The target is a toxin of the RelE/ParE family, from a type II toxin-antitoxin system in Rhizobiaceae. Its binding site is mostly helical, mixing alanines and larger hydrophobic side chains with polar and charged ones.

The target sequence is: MTVRLTVEAGRDLAEIARYTVTAFGVAQAMHYAALIEHAMGLLAENPLRPASRARDELRPGVRSMHLSRAAARRHAAAHVLYYHLVAGPDEAQDIVILRVLHERMEPLKRLVDANSPEKDSPP

The starting binder is a 118-residue nanobody: ELQLVESGGGLVQAGGSLTVSCAASGFPIAEYSVHWSRQAPGKERELVATIYRSGGIYYADTVKGRFTISRDNAKNTLYLQMNSLKPEDTAMYYCARRDRELDYTIYWGQGTQVTVSG

Numbering runs sequentially along each chain rather than following an antibody scheme. All structures and binding effects here are computed, not measured.

In the first trial, mutating Arg98 to Tyr and Glu101 to Asp, both in CDR3, leaves the nanobody a much stronger predicted binder. Tyr98 keeps the arginine's contacts with target Met30, His31 and Ala34 and adds a hydrogen bond to His31, while binder Arg100 now meets and hydrogen-bonds to target His38. Position 101 has no steady contact either way, so the tyrosine is the likelier cause, though it is not tested alone. Both mutations enter the current lead.

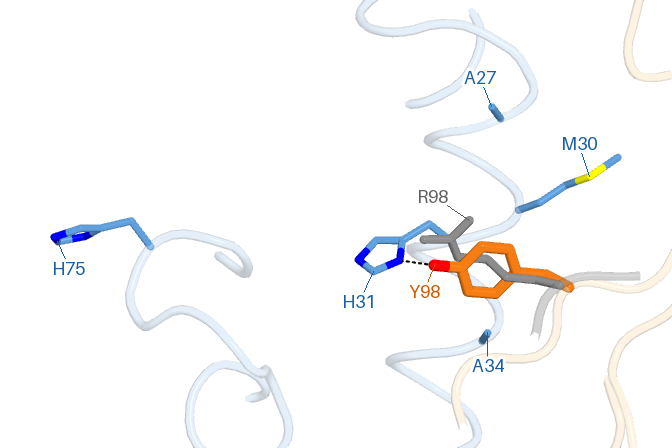
Arg98 to Tyr near target Met30, His31 and Ala34, with the old side chain gray, the new one orange and target residues blue. Here and below, any dashes link polar atoms that lie close in one sampled model; the discussion ignores those that don't recur across predictions.

Consider Lys in place of Arg53 in CDR2, which greatly improves predicted binding. Both side chains are positive and lie against the target's negative Glu37, so the contacts do not explain the gain. Lys53 is carried forward.

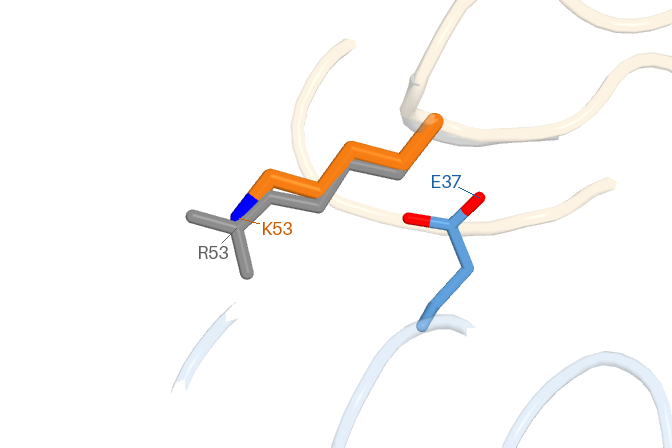
Arg53 to Lys beside target Glu37.

The next change is Gly56 to Ser in CDR2 with Arg100 to Ser in CDR3, and the modelled hold is far looser. Gly56 only grazes target Leu5 in the current lead, whereas Arg100 rests on target His38; the variant cannot be placed reliably. Serine may be too short to cover His38, or CDR2 may need glycine's flexibility.

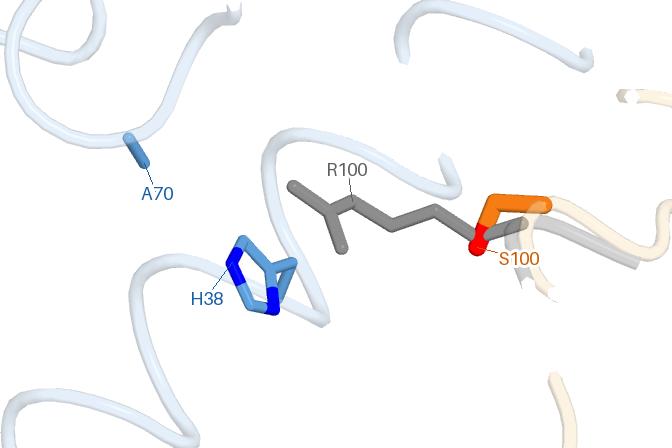
Arg100 to Ser with target His38 and Ala70.

Mutating His35 to Val in CDR1 and Tyr52 to Ile in CDR2 leaves a much weaker predicted binder. In the current lead, His35 touches target Met30, while Tyr52 covers target Leu13, Ala33 and Glu37 and hydrogen-bonds to the Leu13 backbone. No dependable complex emerges for the variant, perhaps because smaller, branched side chains cannot fill the space of these rings.

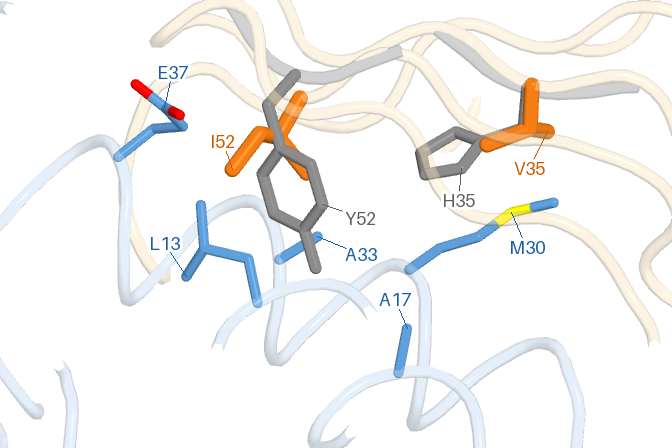
His35 to Val and Tyr52 to Ile, overlaid on the earlier pose, with target Leu13, Met30, Ala33 and Glu37.

Consider Ser33 to Val in CDR1 with Arg100 to Leu in CDR3, which improves predicted binding. Val33 settles against target Ala33 and Glu37, which serine hardly reaches. Leu100 gives up the hydrogen bond to target His38 but touches both it and Ala34. Elsewhere, binder Tyr52 and Ser54 lose their hydrogen bonds, Lys53 gains a backbone hydrogen bond to target Glu37, and framework Asp61 forms a salt bridge with target Arg18, although the binder's like-charged Lys64 also draws near. Better nonpolar packing plausibly outweighs the lost bonds. Both mutations join the current lead.

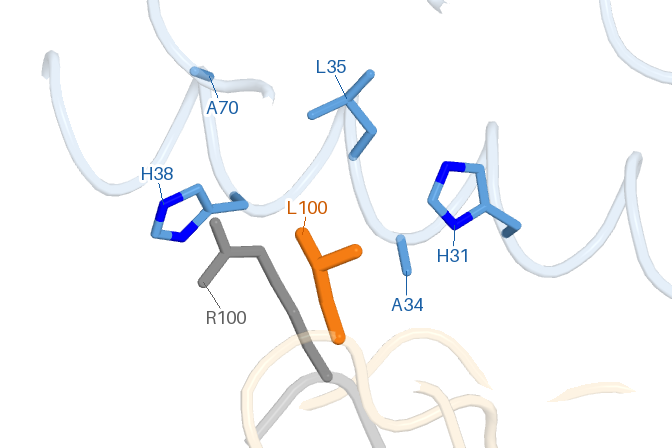
Arg100 to Leu near target Ala34, Leu35 and His38.

With Ser54 to Tyr in CDR2 and Tyr104 to His in CDR3, the modelled hold is neither tighter nor looser. Position 54 trades target Leu5 for Val3 and Met40, while position 104 nearly loses target His31. These shifts may be minor or may cancel, and the current lead stands.

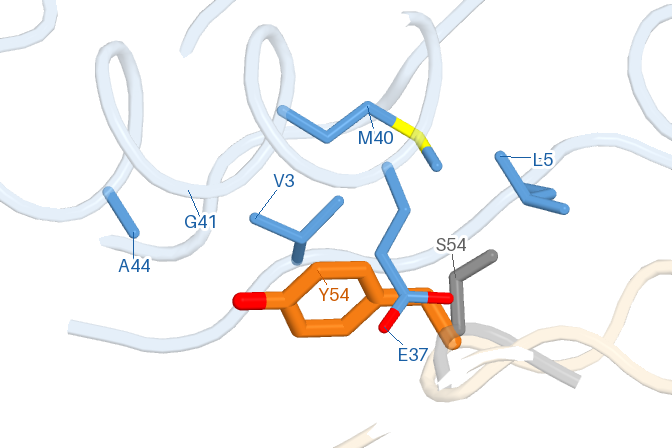
Ser54 to Tyr near target Val3, Leu5 and Met40.

Mutating Tyr104 to Gln alone leaves an about equally good predicted binder. The ring's contact with target His31 disappears with nothing steady in its place, suggesting that it contributes little. The current lead keeps its tyrosine.

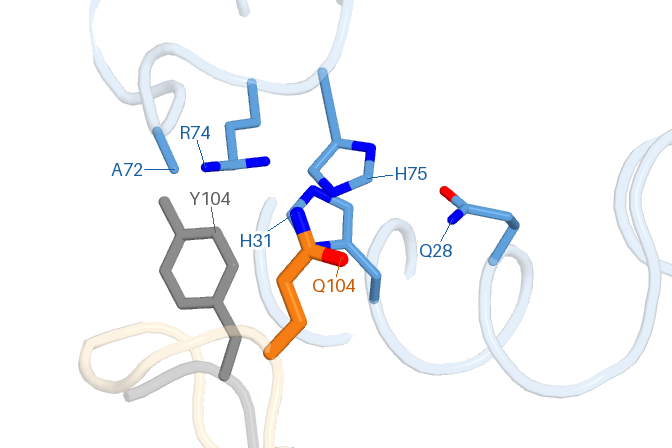
Tyr104 to Gln near target Gln28, His31 and Ala72.

Consider the reversions Val33 to Ser and Lys53 to Arg, which sharply worsen predicted binding. Position 33 again hardly reaches target Ala33 and Glu37, and position 53 still touches Glu37 but loses its backbone hydrogen bond. Binder Ser54 regains its hydrogen bonds to Glu37, apparently without making up the loss.

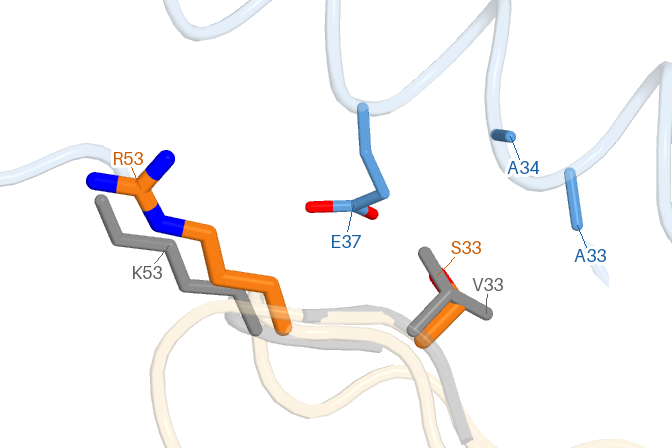
Val33 to Ser and Lys53 to Arg with target Ala33, Ala34 and Glu37.

The next change is Ser54 to Val, and the computed hold is about the same. Valine keeps serine's contact with target Leu5 and adds Val3 and Met40. It suits these hydrophobic neighbors chemically, yet the extra contact brings no clear benefit, and the mutation is not kept.

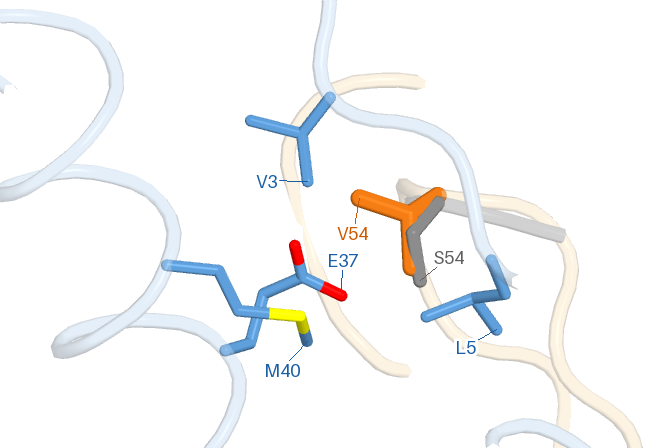
Ser54 to Val with target Val3, Leu5, Glu37 and Met40.

Mutating His35 to Gln in CDR1 and Tyr58 to Val in CDR2 leaves a far weaker predicted binder. Gln35 still touches target Met30. Tyr58, however, spans target Ala14, Ala17 and Arg18, whereas valine reaches only Leu13 and Ala14, and neighboring contacts shift. Losing a broad ring over the small alanines is a plausible cause, though Gln35 may share the blame.

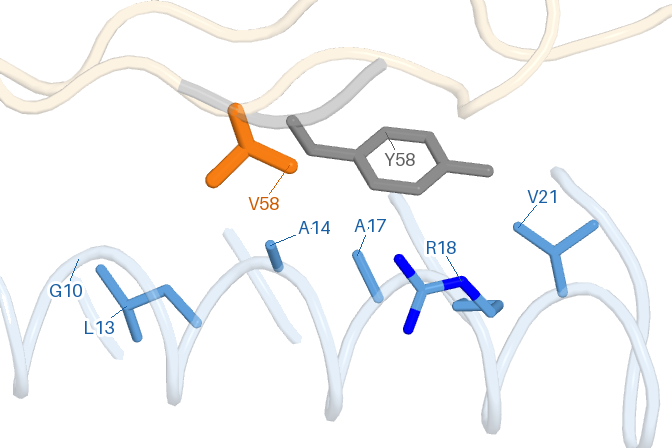
Tyr58 to Val near target Leu13, Ala14, Ala17 and Arg18.

Consider His35 to Leu with Leu100 to Asn, which greatly worsens predicted binding. The original residues contact target Met30 and target Ala34 and His38, respectively, but the variant has no trustworthy pose for comparison. Short, polar asparagine may cover Ala34 poorly, or leucine may not fit where the flat histidine does.

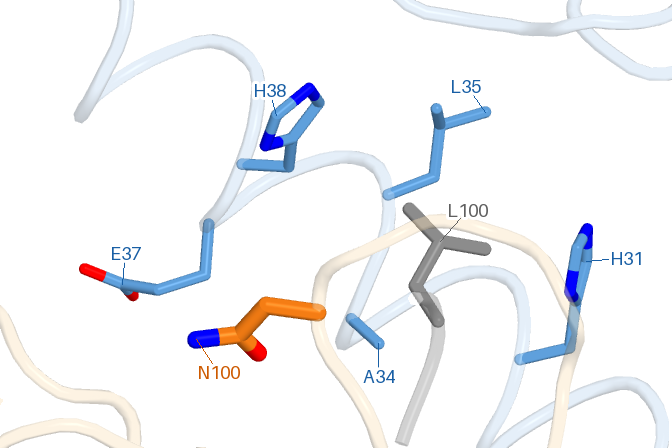
Leu100 to Asn, overlaid on the earlier pose, near target Ala34 and His38.

With Tyr52 to Asp alone, the modelled hold is far looser. In the current lead, the tyrosine lies on a hydrophobic patch of target Leu13, Ala33 and Ile36. The variant's placement is uncertain, but aspartate would remove that cover and bring a negative charge near target Glu37, both probably costly.

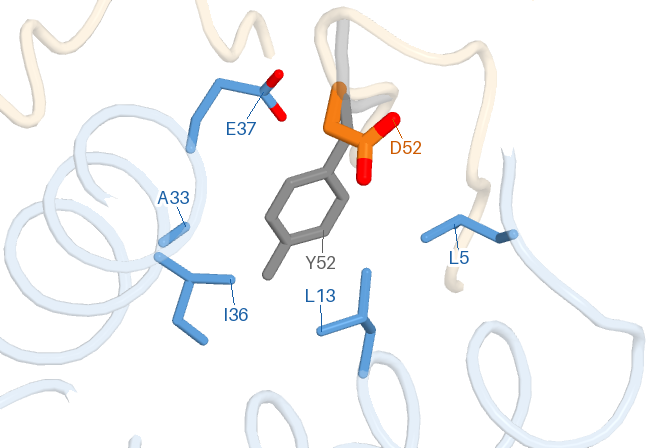
Tyr52 to Asp, overlaid on the earlier pose, with target Leu13, Ala33, Ile36 and Glu37.

Mutating Ala96 to Gly in CDR3 leaves a binder predicted to be about as good. Without the methyl group, contact with target Met30 nearly vanishes, while binder Ser54 recovers its hydrogen bonds to target Glu37. The loss may be small or compensated, and the current lead is unchanged.

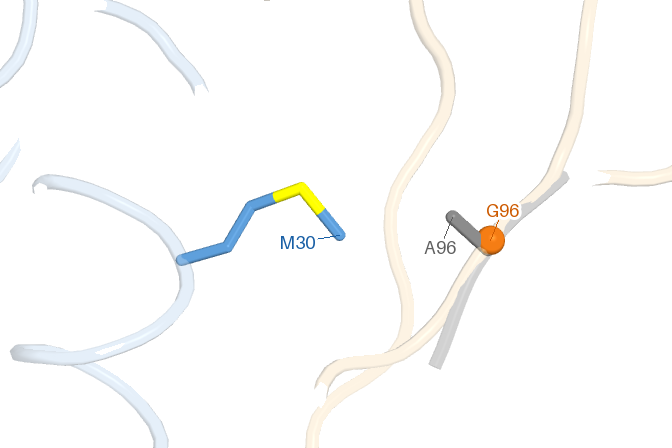
Ala96 to Gly beside target Met30.

Consider Gly55 to Arg with Ile57 to Val, both in CDR2, which leaves predicted binding essentially alone. Position 55 has no lasting contact before or after, and position 57 goes from brushing target Ala14 to brushing Gly10 as well. Binder Tyr104 slips off target His31, again at no evident cost. Neither mutation is kept.

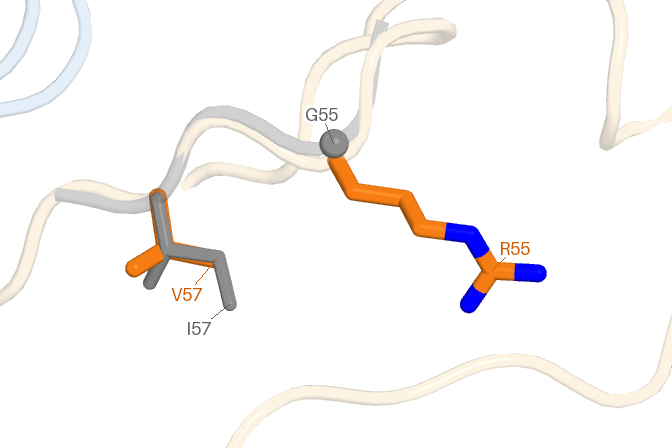
Gly55 to Arg and Ile57 to Val, with no target residue near enough to draw.

The next change is Gly55 to Tyr with Tyr58 to Arg, and the computed hold is much looser. Tyr55 makes new contacts with target Val3, Glu37 and Met40. Arg58 leaves target Ala14, Ala17 and Arg18 for Gly10 and Leu13, hydrogen-bonding to the Gly10 backbone and forming a salt bridge with target Glu118. Meanwhile, binder Val33, Leu47 and Ser54 lose touch with target Ala33, Val26 and Leu5, respectively. The new interactions seem a poor exchange for the original packing.

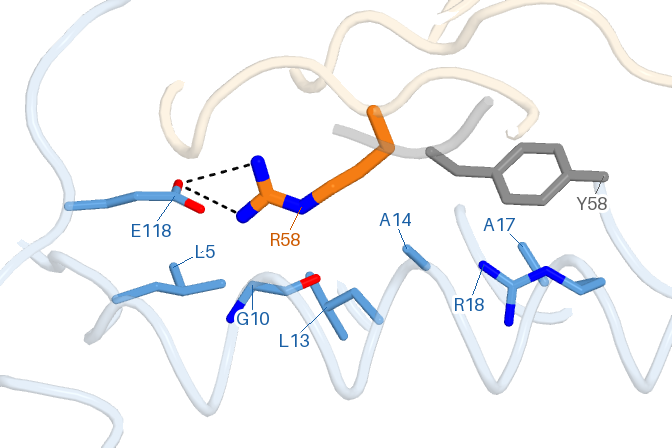
Tyr58 to Arg with target Gly10, Leu13, Ala14, Ala17, Arg18 and Glu118.

Mutating Ala30 to Ser and Val33 to Ile, both in CDR1, leaves a weaker predicted binder. Binder position 30 makes no steady contact in either form. Ile33 keeps target Ala33 and Glu37 and adds Ala34, so lost contact is not the explanation. Isoleucine may crowd the helix, or serine may affect the loop indirectly.

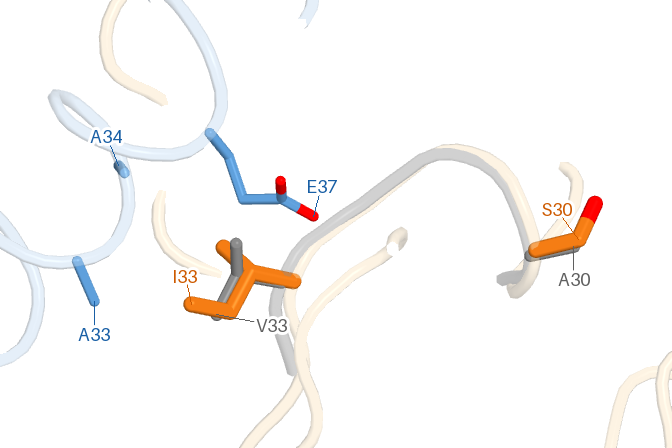
Ala30 to Ser and Val33 to Ile with target Ala33, Ala34 and Glu37.

Consider Gly56 to Leu with Tyr104 to Leu, which worsens predicted binding. Where glycine skims target Leu5, Leu56 presses against Gly10 and Leu13, and binder Ser54 loses Leu5. Leu104 lets go of target His31. Since glutamine at 104 loses that contact harmlessly, suspicion falls on replacing the glycine.

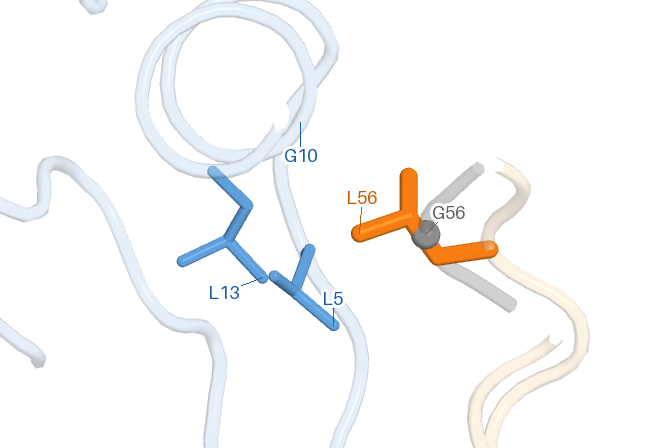
Gly56 to Leu with target Leu5, Gly10 and Leu13.

The best design overall carries Ser33 to Val, Arg53 to Lys, Arg98 to Tyr, Arg100 to Leu and Glu101 to Asp. It is predicted to bind far better than the start, with a confidently modelled interface.

Its sequence is: ELQLVESGGGLVQAGGSLTVSCAASGFPIAEYVVHWSRQAPGKERELVATIYKSGGIYYADTVKGRFTISRDNAKNTLYLQMNSLKPEDTAMYYCARYDLDLDYTIYWGQGTQVTVSG

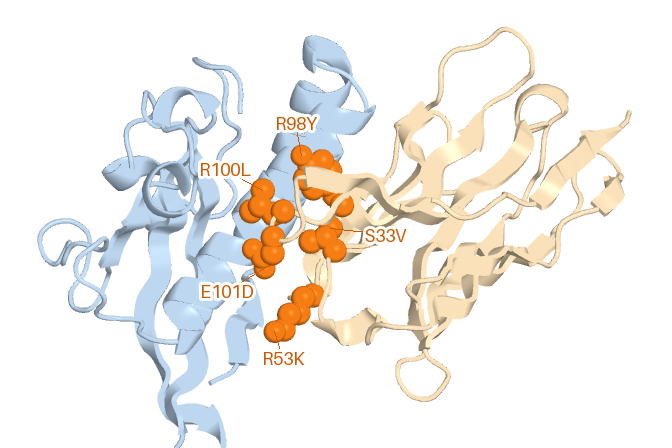
The final complex, with the target pale blue, the binder pale orange and side chains that differ from the start as orange spheres.

The predictions favor a binder that covers this target's helices with rings and moderately sized nonpolar side chains. Tyr52 lies over target Leu13, Ala33 and Ile36; Tyr58 over Ala14, Ala17 and Arg18; and Tyr98 over Met30, His31 and Ala34. Val33 and Leu100 add packing alongside, and lysine is preferred to arginine at 53, against target Glu37. Binder His35, Ile106 and Trp108 gather around target Met30. Among these positions, only 52 and 53 are tested by single mutations, so the other preferences are less certain.

The predictions disfavor variants that replace His35, Tyr52, Gly56 or Tyr58, shrink or enlarge Val33, or put a short polar residue at 100. Binder positions 54, 57, 96 and 104 appear more forgiving. Extra contacts and hydrogen bonds offer little predicted benefit in themselves, and are best avoided where they displace the central packing.